# A nanobody against the sulfur carrier protein ThiS

ThiS is a small protein that carries sulfur for thiamine biosynthesis, and this one came from Bacillales.

Target sequence: MNLIINSDEVLVDDAVSTVADLLSYFELDQKVAIVELNRVILEKSKHADARLANGDVVEIVHFVGGG

Starting nanobody (VHH): EVQLLESGGGLVQAGDSLRLSCAASGRTVITIYVGWFRQAPGKEREFVAAIMRILGITYYADSVKGRFTISRDNAKNTVYLQMNSLKPEDTAIYYCAAGPGPERRDPPNPNYYDYWGQGTQVTVSS

Backbone model:
């Protein structure tokens, strides 16, 4: 699956199907402040149900803990 | 394919700083991590630092924490290694490497990096 994440194109495993899967794929489950999918901000409760498609645009804001 | 070109190596004295650059070109969308490894004569290749290409998450070997900083300029497809407070033990050839997707999530493991630069020599004299 081809995604645009934080303005950069990336190829992710096709096993990634939801926003929650994407965050787990990048090991961000506890570090994410904001996720925006196709210009819509998603509440954390929606991450598991928000499905990704090829060409989707995702903006991720994450905390860099202490570093 | 991805091509990596290191630069910035040289001869310095203990306590000095150096900044290494790794310029990436080609099909960079297939890589998630960019890492630095080093190899001194007669030693095994050693992990130094890594950064996640699109999210900027960083990883450091214990031996360099607090002295080295890895960073990325997305607009230039370039990763930097700022090396401060250099010691003779830091003397090595430094290799830039780029790796595949995160199901292979062990940034210190050189086997998870598919593309390698030719290396740049860093020599720290006492």

The site combined a strand surface (Ile5, Asp8 to Leu11, Ile60, His62), the helical residues Tyr25 and Phe26, and the loop residues Asn6, Glu27 and Leu28. Numbering is sequential along each chain, with no antibody scheme. All structures and binding outcomes here were computed, not measured.

At the start, the binder's CDR1 lay along target residues Glu9 to Leu11 and reached Phe26. CDR2 covered Phe26 and its hydrophobic neighbours, while CDR3 met Tyr25, Phe26 and Glu27. Each variant was built on and compared with the best design so far, called the reference.

## Ile32 to Leu, Leu55 to Lys, Pro102 to Ala

Relative to the reference, these swaps weakened the predicted association, and no reliable pose emerged. All three original side chains had rested against target Phe26, and Leu55 also against Leu28 and His62. A charged lysine probably suited that hydrophobic patch poorly, though its effect was not isolated.

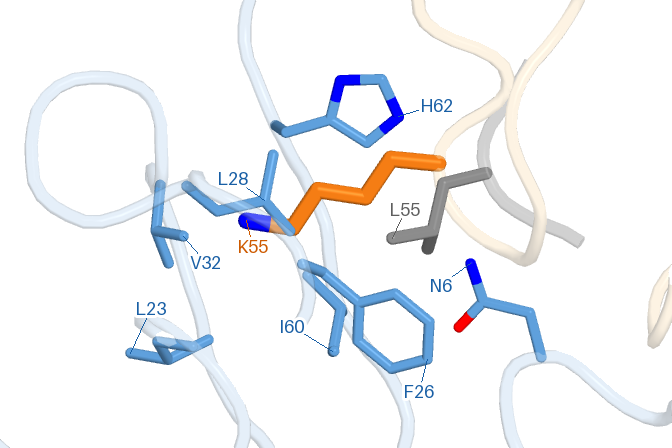
Leu55 to Lys, overlaid on the earlier pose near target Phe26, Leu28 and His62, with the old side chain gray, the new one orange and target residues blue. Each close-up shows one of several predicted models, with close polar atoms joined by dashes; the text goes by what most predictions agree on, which may be fewer bonds.

## Ile54 to Val, Gly101 to Arg

This pair yielded a tighter predicted binder and became the reference. In CDR2, the smaller Val54 kept its contacts with target Ile5, Asp8 and Val10 but let go of Phe26. In CDR3, Gly101 had only grazed target Tyr25, whereas Arg101 lay against it and hydrogen-bonded to its backbone. Binder Ile57 also gained packing on target His62, and Asn74 on Asp8. Either swap could have supplied the gain.

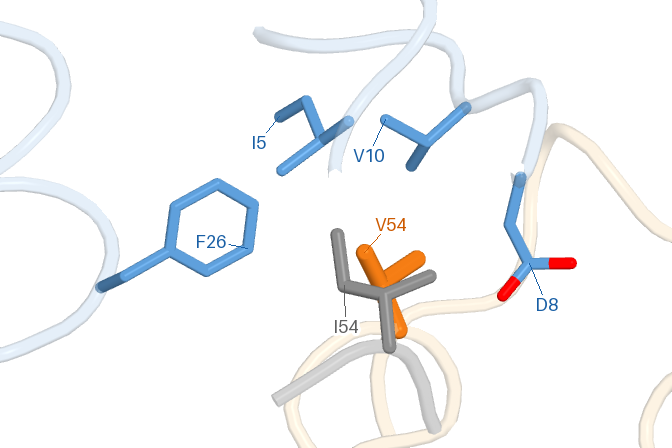
Ile54 to Val beside target Ile5, Asp8, Val10 and Phe26.

## Ile30 to Glu, Tyr59 to Phe, Arg101 to His

Modelling these swaps suggested poorer binding, with no dependable placement on the target. Ile30 and Tyr59 had only brushed target Leu11 and Glu27, respectively. The shorter histidine may have missed arginine's hold on Tyr25, and Glu30 added negative charge near an already acidic strand.

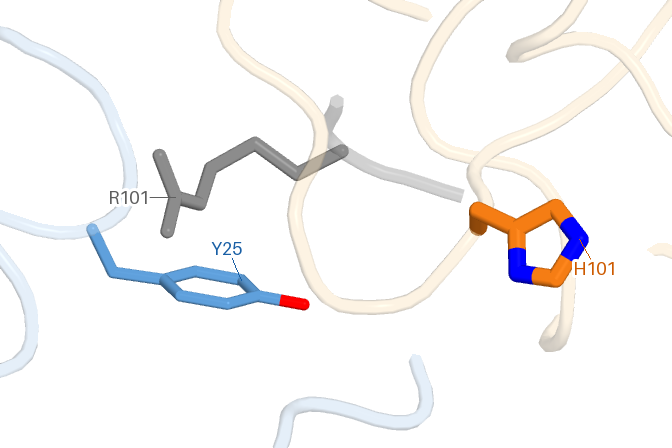
Arg101 to His, overlaid on the earlier pose beside target Tyr25.

## Thr31 to Ile, Gly99 to Ala, Arg104 to Lys, Pro107 to Leu

This variant's predicted binding was judged better, and all four swaps were kept. Only Lys104 reached the target, lightly touching Glu27, while position 31 lost its faint contact with Val10. Binder Pro102 regained packing on target Tyr25 and Phe26, but Arg101 lost its hold on Tyr25 and Leu55 left Phe26. These mixed changes did not clearly explain the gain.

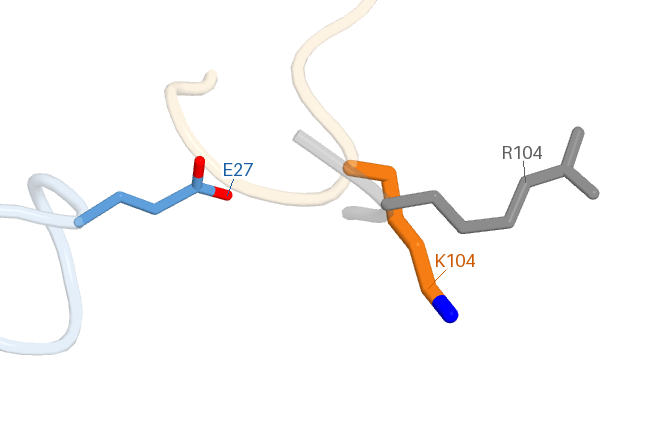
Arg104 to Lys near target Glu27.

## Arg27 to His, Arg53 to Tyr, Leu55 to Gln, Pro102 to Leu

Against the target, this variant was predicted to perform far worse than the reference, and its pose was uncertain. Binder Arg27 had only skimmed target Leu11, but Arg53 had hydrogen-bonded to the backbone of Glu9, and Pro102 had rested on Tyr25 and Phe26. Leu55 had sat against target Leu28 and Ile60, where a polar glutamine was a plausible liability.

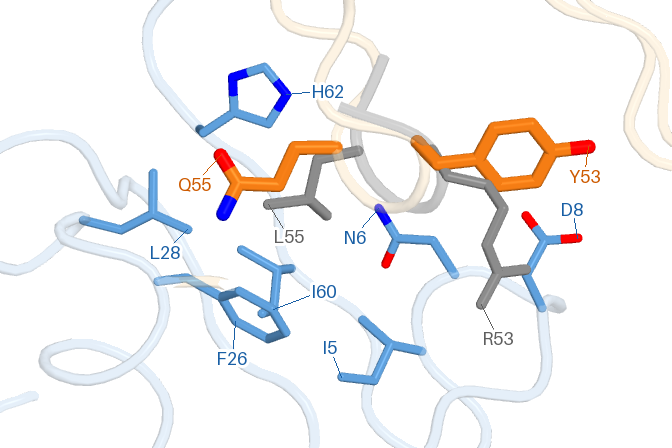
Leu55 to Gln and Arg53 to Tyr, overlaid on the earlier pose near target Asp8, Leu28, Ile60 and His62.

## Tyr59 to Ala

Tyr59 to Ala gave a binder expected to be far tighter, and it became the reference. Neither side chain held a steady target contact. Elsewhere, Leu55 returned to target Phe26, Pro102 left it, and the backbone of Lys104 formed a hydrogen bond with Glu27. Removing the bulky ring may have let the loops settle differently, but the contacts gave no direct explanation.

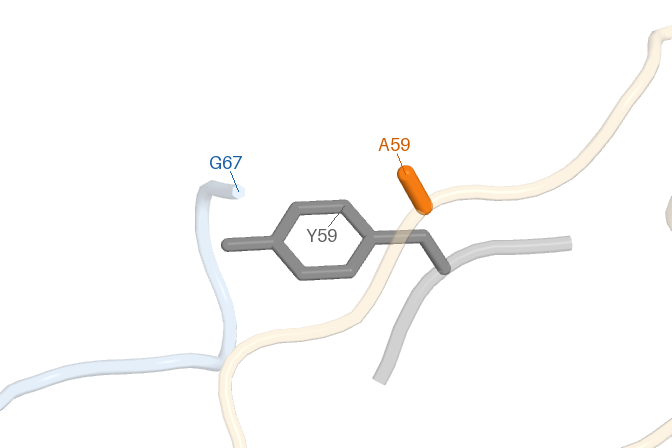
Tyr59 to Ala, shown with target Gly67.

## Ile32 to Met, Pro100 to Leu

Relative to the reference, this pair greatly weakened the predicted association. Met32 spread over target Val10, Tyr25 and Phe26, where isoleucine had packed only on Phe26. Leu100 lost proline's light touch on Tyr25, Val54 left target Asp8, and binder Glu103 moved near the like-charged Asp13. Wider contact did not mean a better fit, perhaps because both swaps added flexibility.

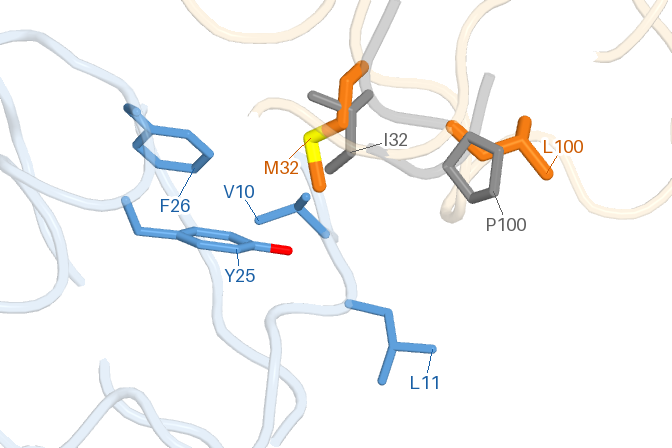
Ile32 to Met and Pro100 to Leu near target Val10, Tyr25 and Phe26.

## Val29 to Ile, Ile32 to Val, Pro102 to Val, Glu103 to Arg

Together these yielded a far looser predicted binder. Ile29 kept its backbone hydrogen bond to target Leu11 and added packing there. Val102 extended from Tyr25 to Phe26 and Glu27, while Arg103 grazed Tyr25 instead of Glu27. However, the shorter Val32 scarcely reached Phe26, and Lys104 lost its bond to Glu27. Those losses may have outweighed the additions.

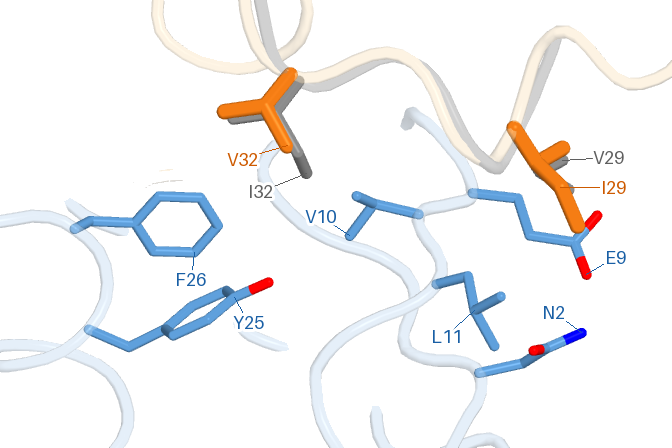
Val29 to Ile and Ile32 to Val near target Glu9, Leu11 and Phe26.

## Ile32 to Pro, Leu55 to Met

Modelling this pair suggested much poorer binding and left the pose unresolved. Both original residues had pressed on target Phe26, with Leu55 also meeting Ile60 and His62. Proline could have distorted CDR1, and methionine lacks leucine's branched shape. Hydrophobic character alone appeared insufficient.

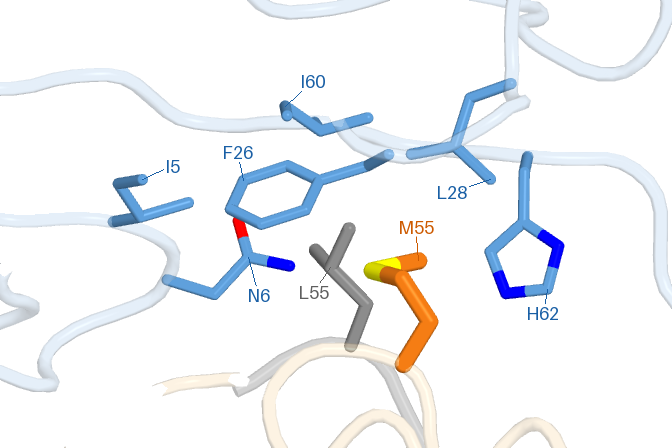
Leu55 to Met among target Phe26, Leu28, Ile60 and His62.

## Ile31 to Ser, Ile32 to Glu

This variant's predicted binding was judged far worse, without a trustworthy pose. Ile31 had been marginal, just touching target Val10. The likelier cause was Glu32, which replaced a hydrophobic partner of Phe26 with a carboxylate that is costly to bury.

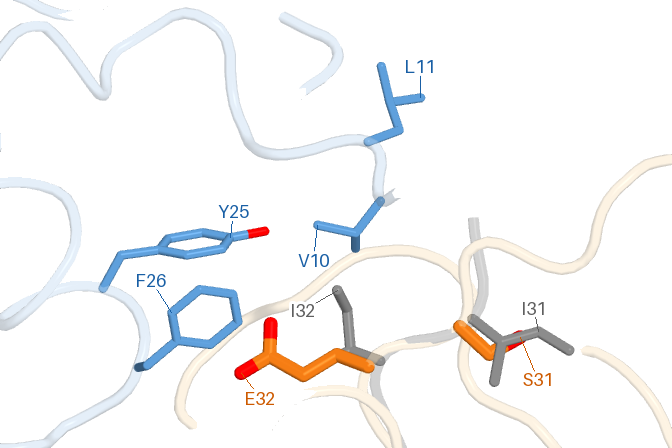
Ile32 to Glu and Ile31 to Ser, overlaid on the earlier pose near target Val10 and Phe26.

## Ala59 to Tyr, Glu103 to Arg, Arg105 to Glu

This variant was predicted to perform on par with the reference, which stayed in place. Positions 59 and 105 had no steady target contact before or after, and position 103 still grazed Glu27. Binder Ile30 gained packing on target Leu11, as did Val54 and Pro102 on Phe26. Since removing Tyr59 had helped so much, another swap, plausibly Arg103, may have offset its return.

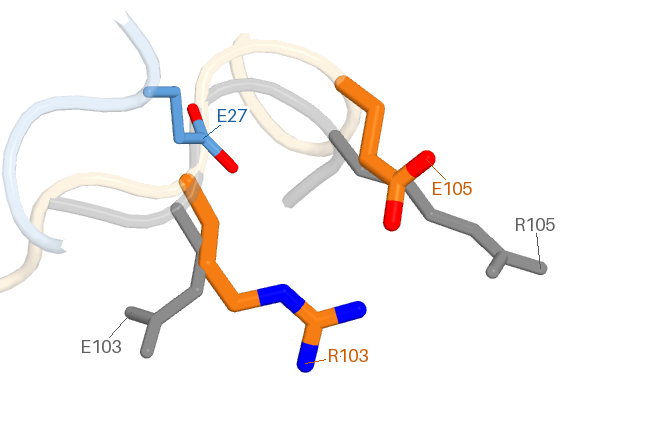
Glu103 to Arg and Arg105 to Glu near target Glu27.

## Ile30 to Lys, Arg53 to Tyr, Leu55 to Ile

The outcome was a binder expected to be far looser, with no convincing pose. Ile30 had only brushed target Leu11, but the other swaps put at risk Arg53's bond to Glu9 and Leu55's fit against Phe26, Ile60 and His62. Isoleucine branches closer to the backbone than leucine, which might have disturbed that residue's backbone bond to His62.

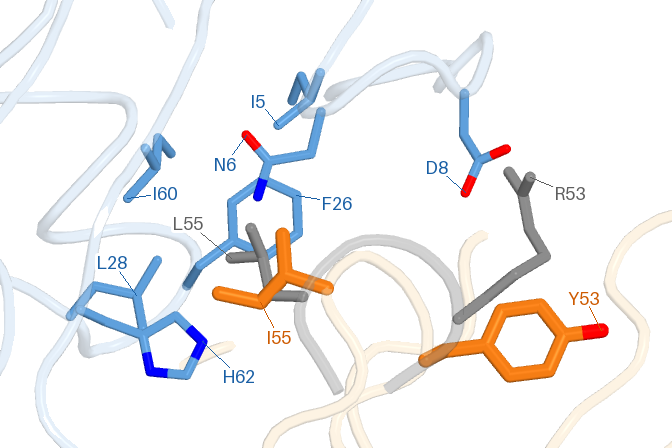
Leu55 to Ile and Arg53 to Tyr near target Asp8, Phe26, Ile60 and His62.

## Met52 to Ile, Leu55 to Phe, Pro102 to Thr

These swaps sharply weakened the predicted association, and the binder could not be placed reliably. Met52 and Leu55 had both leaned on target Phe26, and Pro102 on Tyr25. Phenylalanine may have been too bulky for leucine's place, while threonine removed proline's restraint on CDR3.

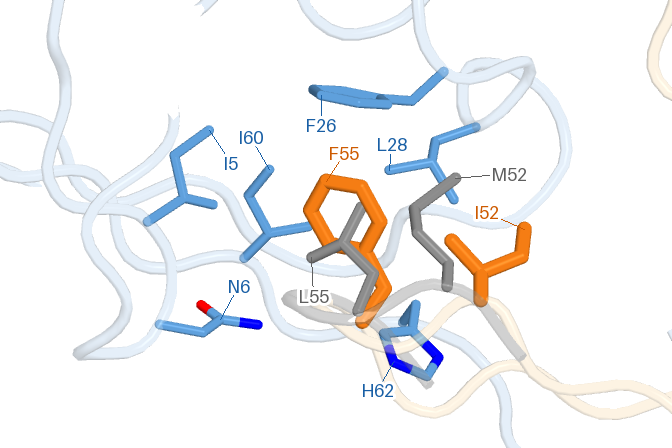
Leu55 to Phe and Met52 to Ile near target Phe26, Leu28 and His62.

## Arg105 to Glu

Arg105 to Glu yielded a predicted binder about equivalent to the reference and was not kept. Arg105 had formed a salt bridge with target Glu27 in the starting design but no longer made steady contact. Glu105 sat near that like charge at no evident cost, suggesting a tolerant position.

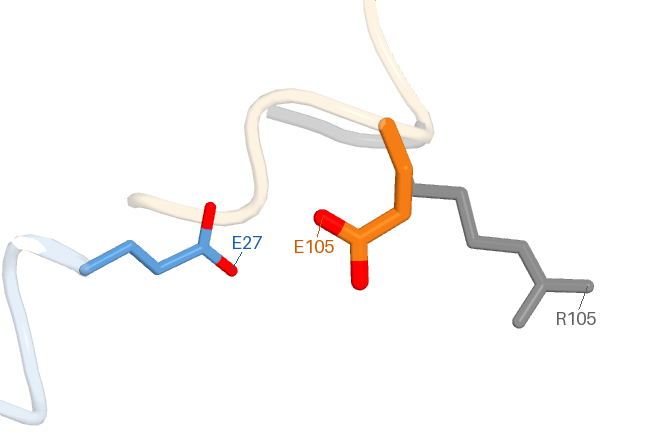
Arg105 to Glu near target Glu27.

## Glu103 to Asp

Modelling Glu103 to Asp suggested poorer binding. Glutamate had only grazed target Glu27, whereas aspartate held its negative charge close to it. Repulsion probably outweighed the packing that Ile30 gained on target Leu11 and Pro102 on Phe26.

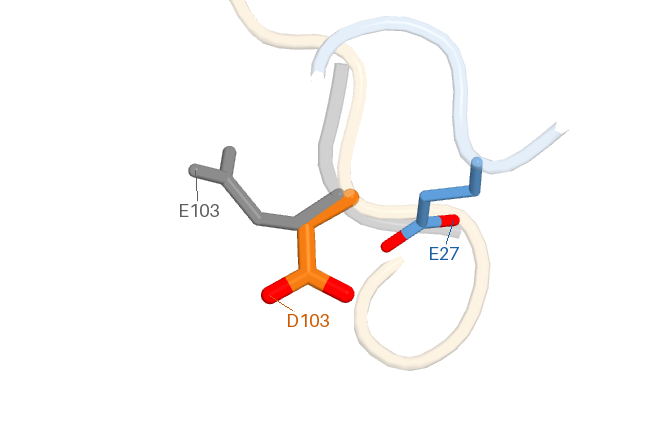
Glu103 to Asp near target Glu27.

## Glu103 to Arg, Tyr112 to Phe, Asp114 to Ala

This variant's predicted binding was judged better, and it became the reference. Arg103 touched target Glu27 only lightly, and positions 112 and 114 had no steady contact before or after. Ile30 gained packing on target Leu11, and Val54 and Pro102 on Phe26. Shedding negative charge may have suited this acidic target, although no swap was isolated.

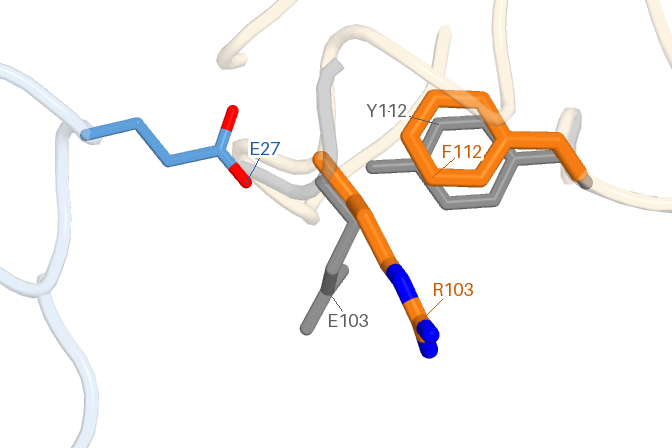
Glu103 to Arg and Tyr112 to Phe, shown with target Glu27.

## Val54 to Ile, Ala99 to Gly, Arg103 to Glu

These reversions were predicted to perform far worse than the reference. Ile54 kept target Asp8 and Val10 and reached Ile5, but lost Phe26. Position 99 still had no steady contact, and Glu103 drifted from Glu27. Although Ile57 gained target His62, Leu55 left Phe26 and Pro102 left both aromatic residues. That retreat from the helix plausibly explained the decline.

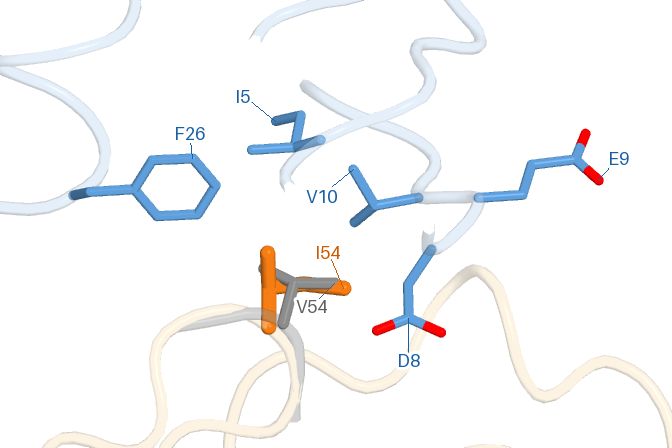
Val54 to Ile beside target Ile5, Asp8, Val10 and Phe26.

## The final design

The best design was the variant that introduced Arg103, Phe112 and Ala114. It also carried Ile31, Val54, Ala59, Ala99, Arg101, Lys104 and Leu107. Its predicted binding was far better than the start's, and its interface was modelled with confidence.

Final sequence: EVQLLESGGGLVQAGDSLRLSCAASGRTVIIIYVGWFRQAPGKEREFVAAIMRVLGITAYADSVKGRFTISRDNAKNTVYLQMNSLKPEDTAIYYCAAAPRPRKRDLPNPNFYAYWGQGTQVTVSS

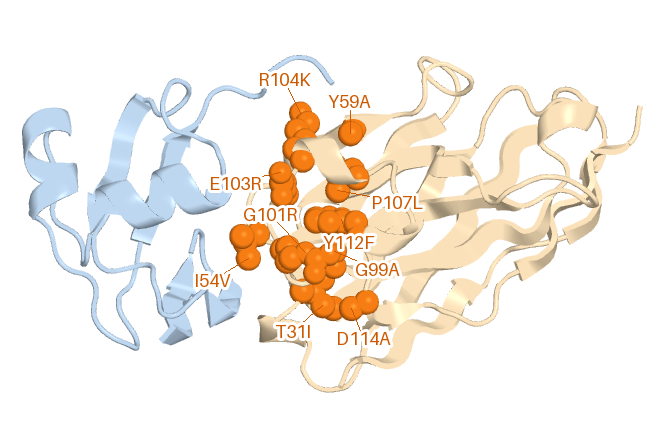
The final complex, with the target pale blue, the binder pale orange and side chains that differ from the start as orange spheres.

## What this target wants

The predictions favored a close hydrophobic fit around target Phe26, supplied by binder Ile32, Met52, Val54, Leu55 and Pro102. Every variant that replaced Ile32, Leu55 or Pro102 fared worse, even with similar side chains, although each carried other swaps too. Charged, polar or reshaped residues at these positions looked risky.

The favored pose also relied on backbone hydrogen bonds, from binder Val29 to target Leu11, Leu55 to His62 and Lys104 to Glu27. Arg53 bonded to the backbone of target Glu9, framework Asn74 bonded to Asp8, and hydrophobic Ile30 rested on Leu11.

At the margins, the predictions favored a small alanine at binder position 59, the only gain traced to a single swap. They disfavored aspartate at 103, near target Glu27, and leaned toward arginine there, while 105 tolerated either charge. Extra contacts alone were a poor guide to predicted binding.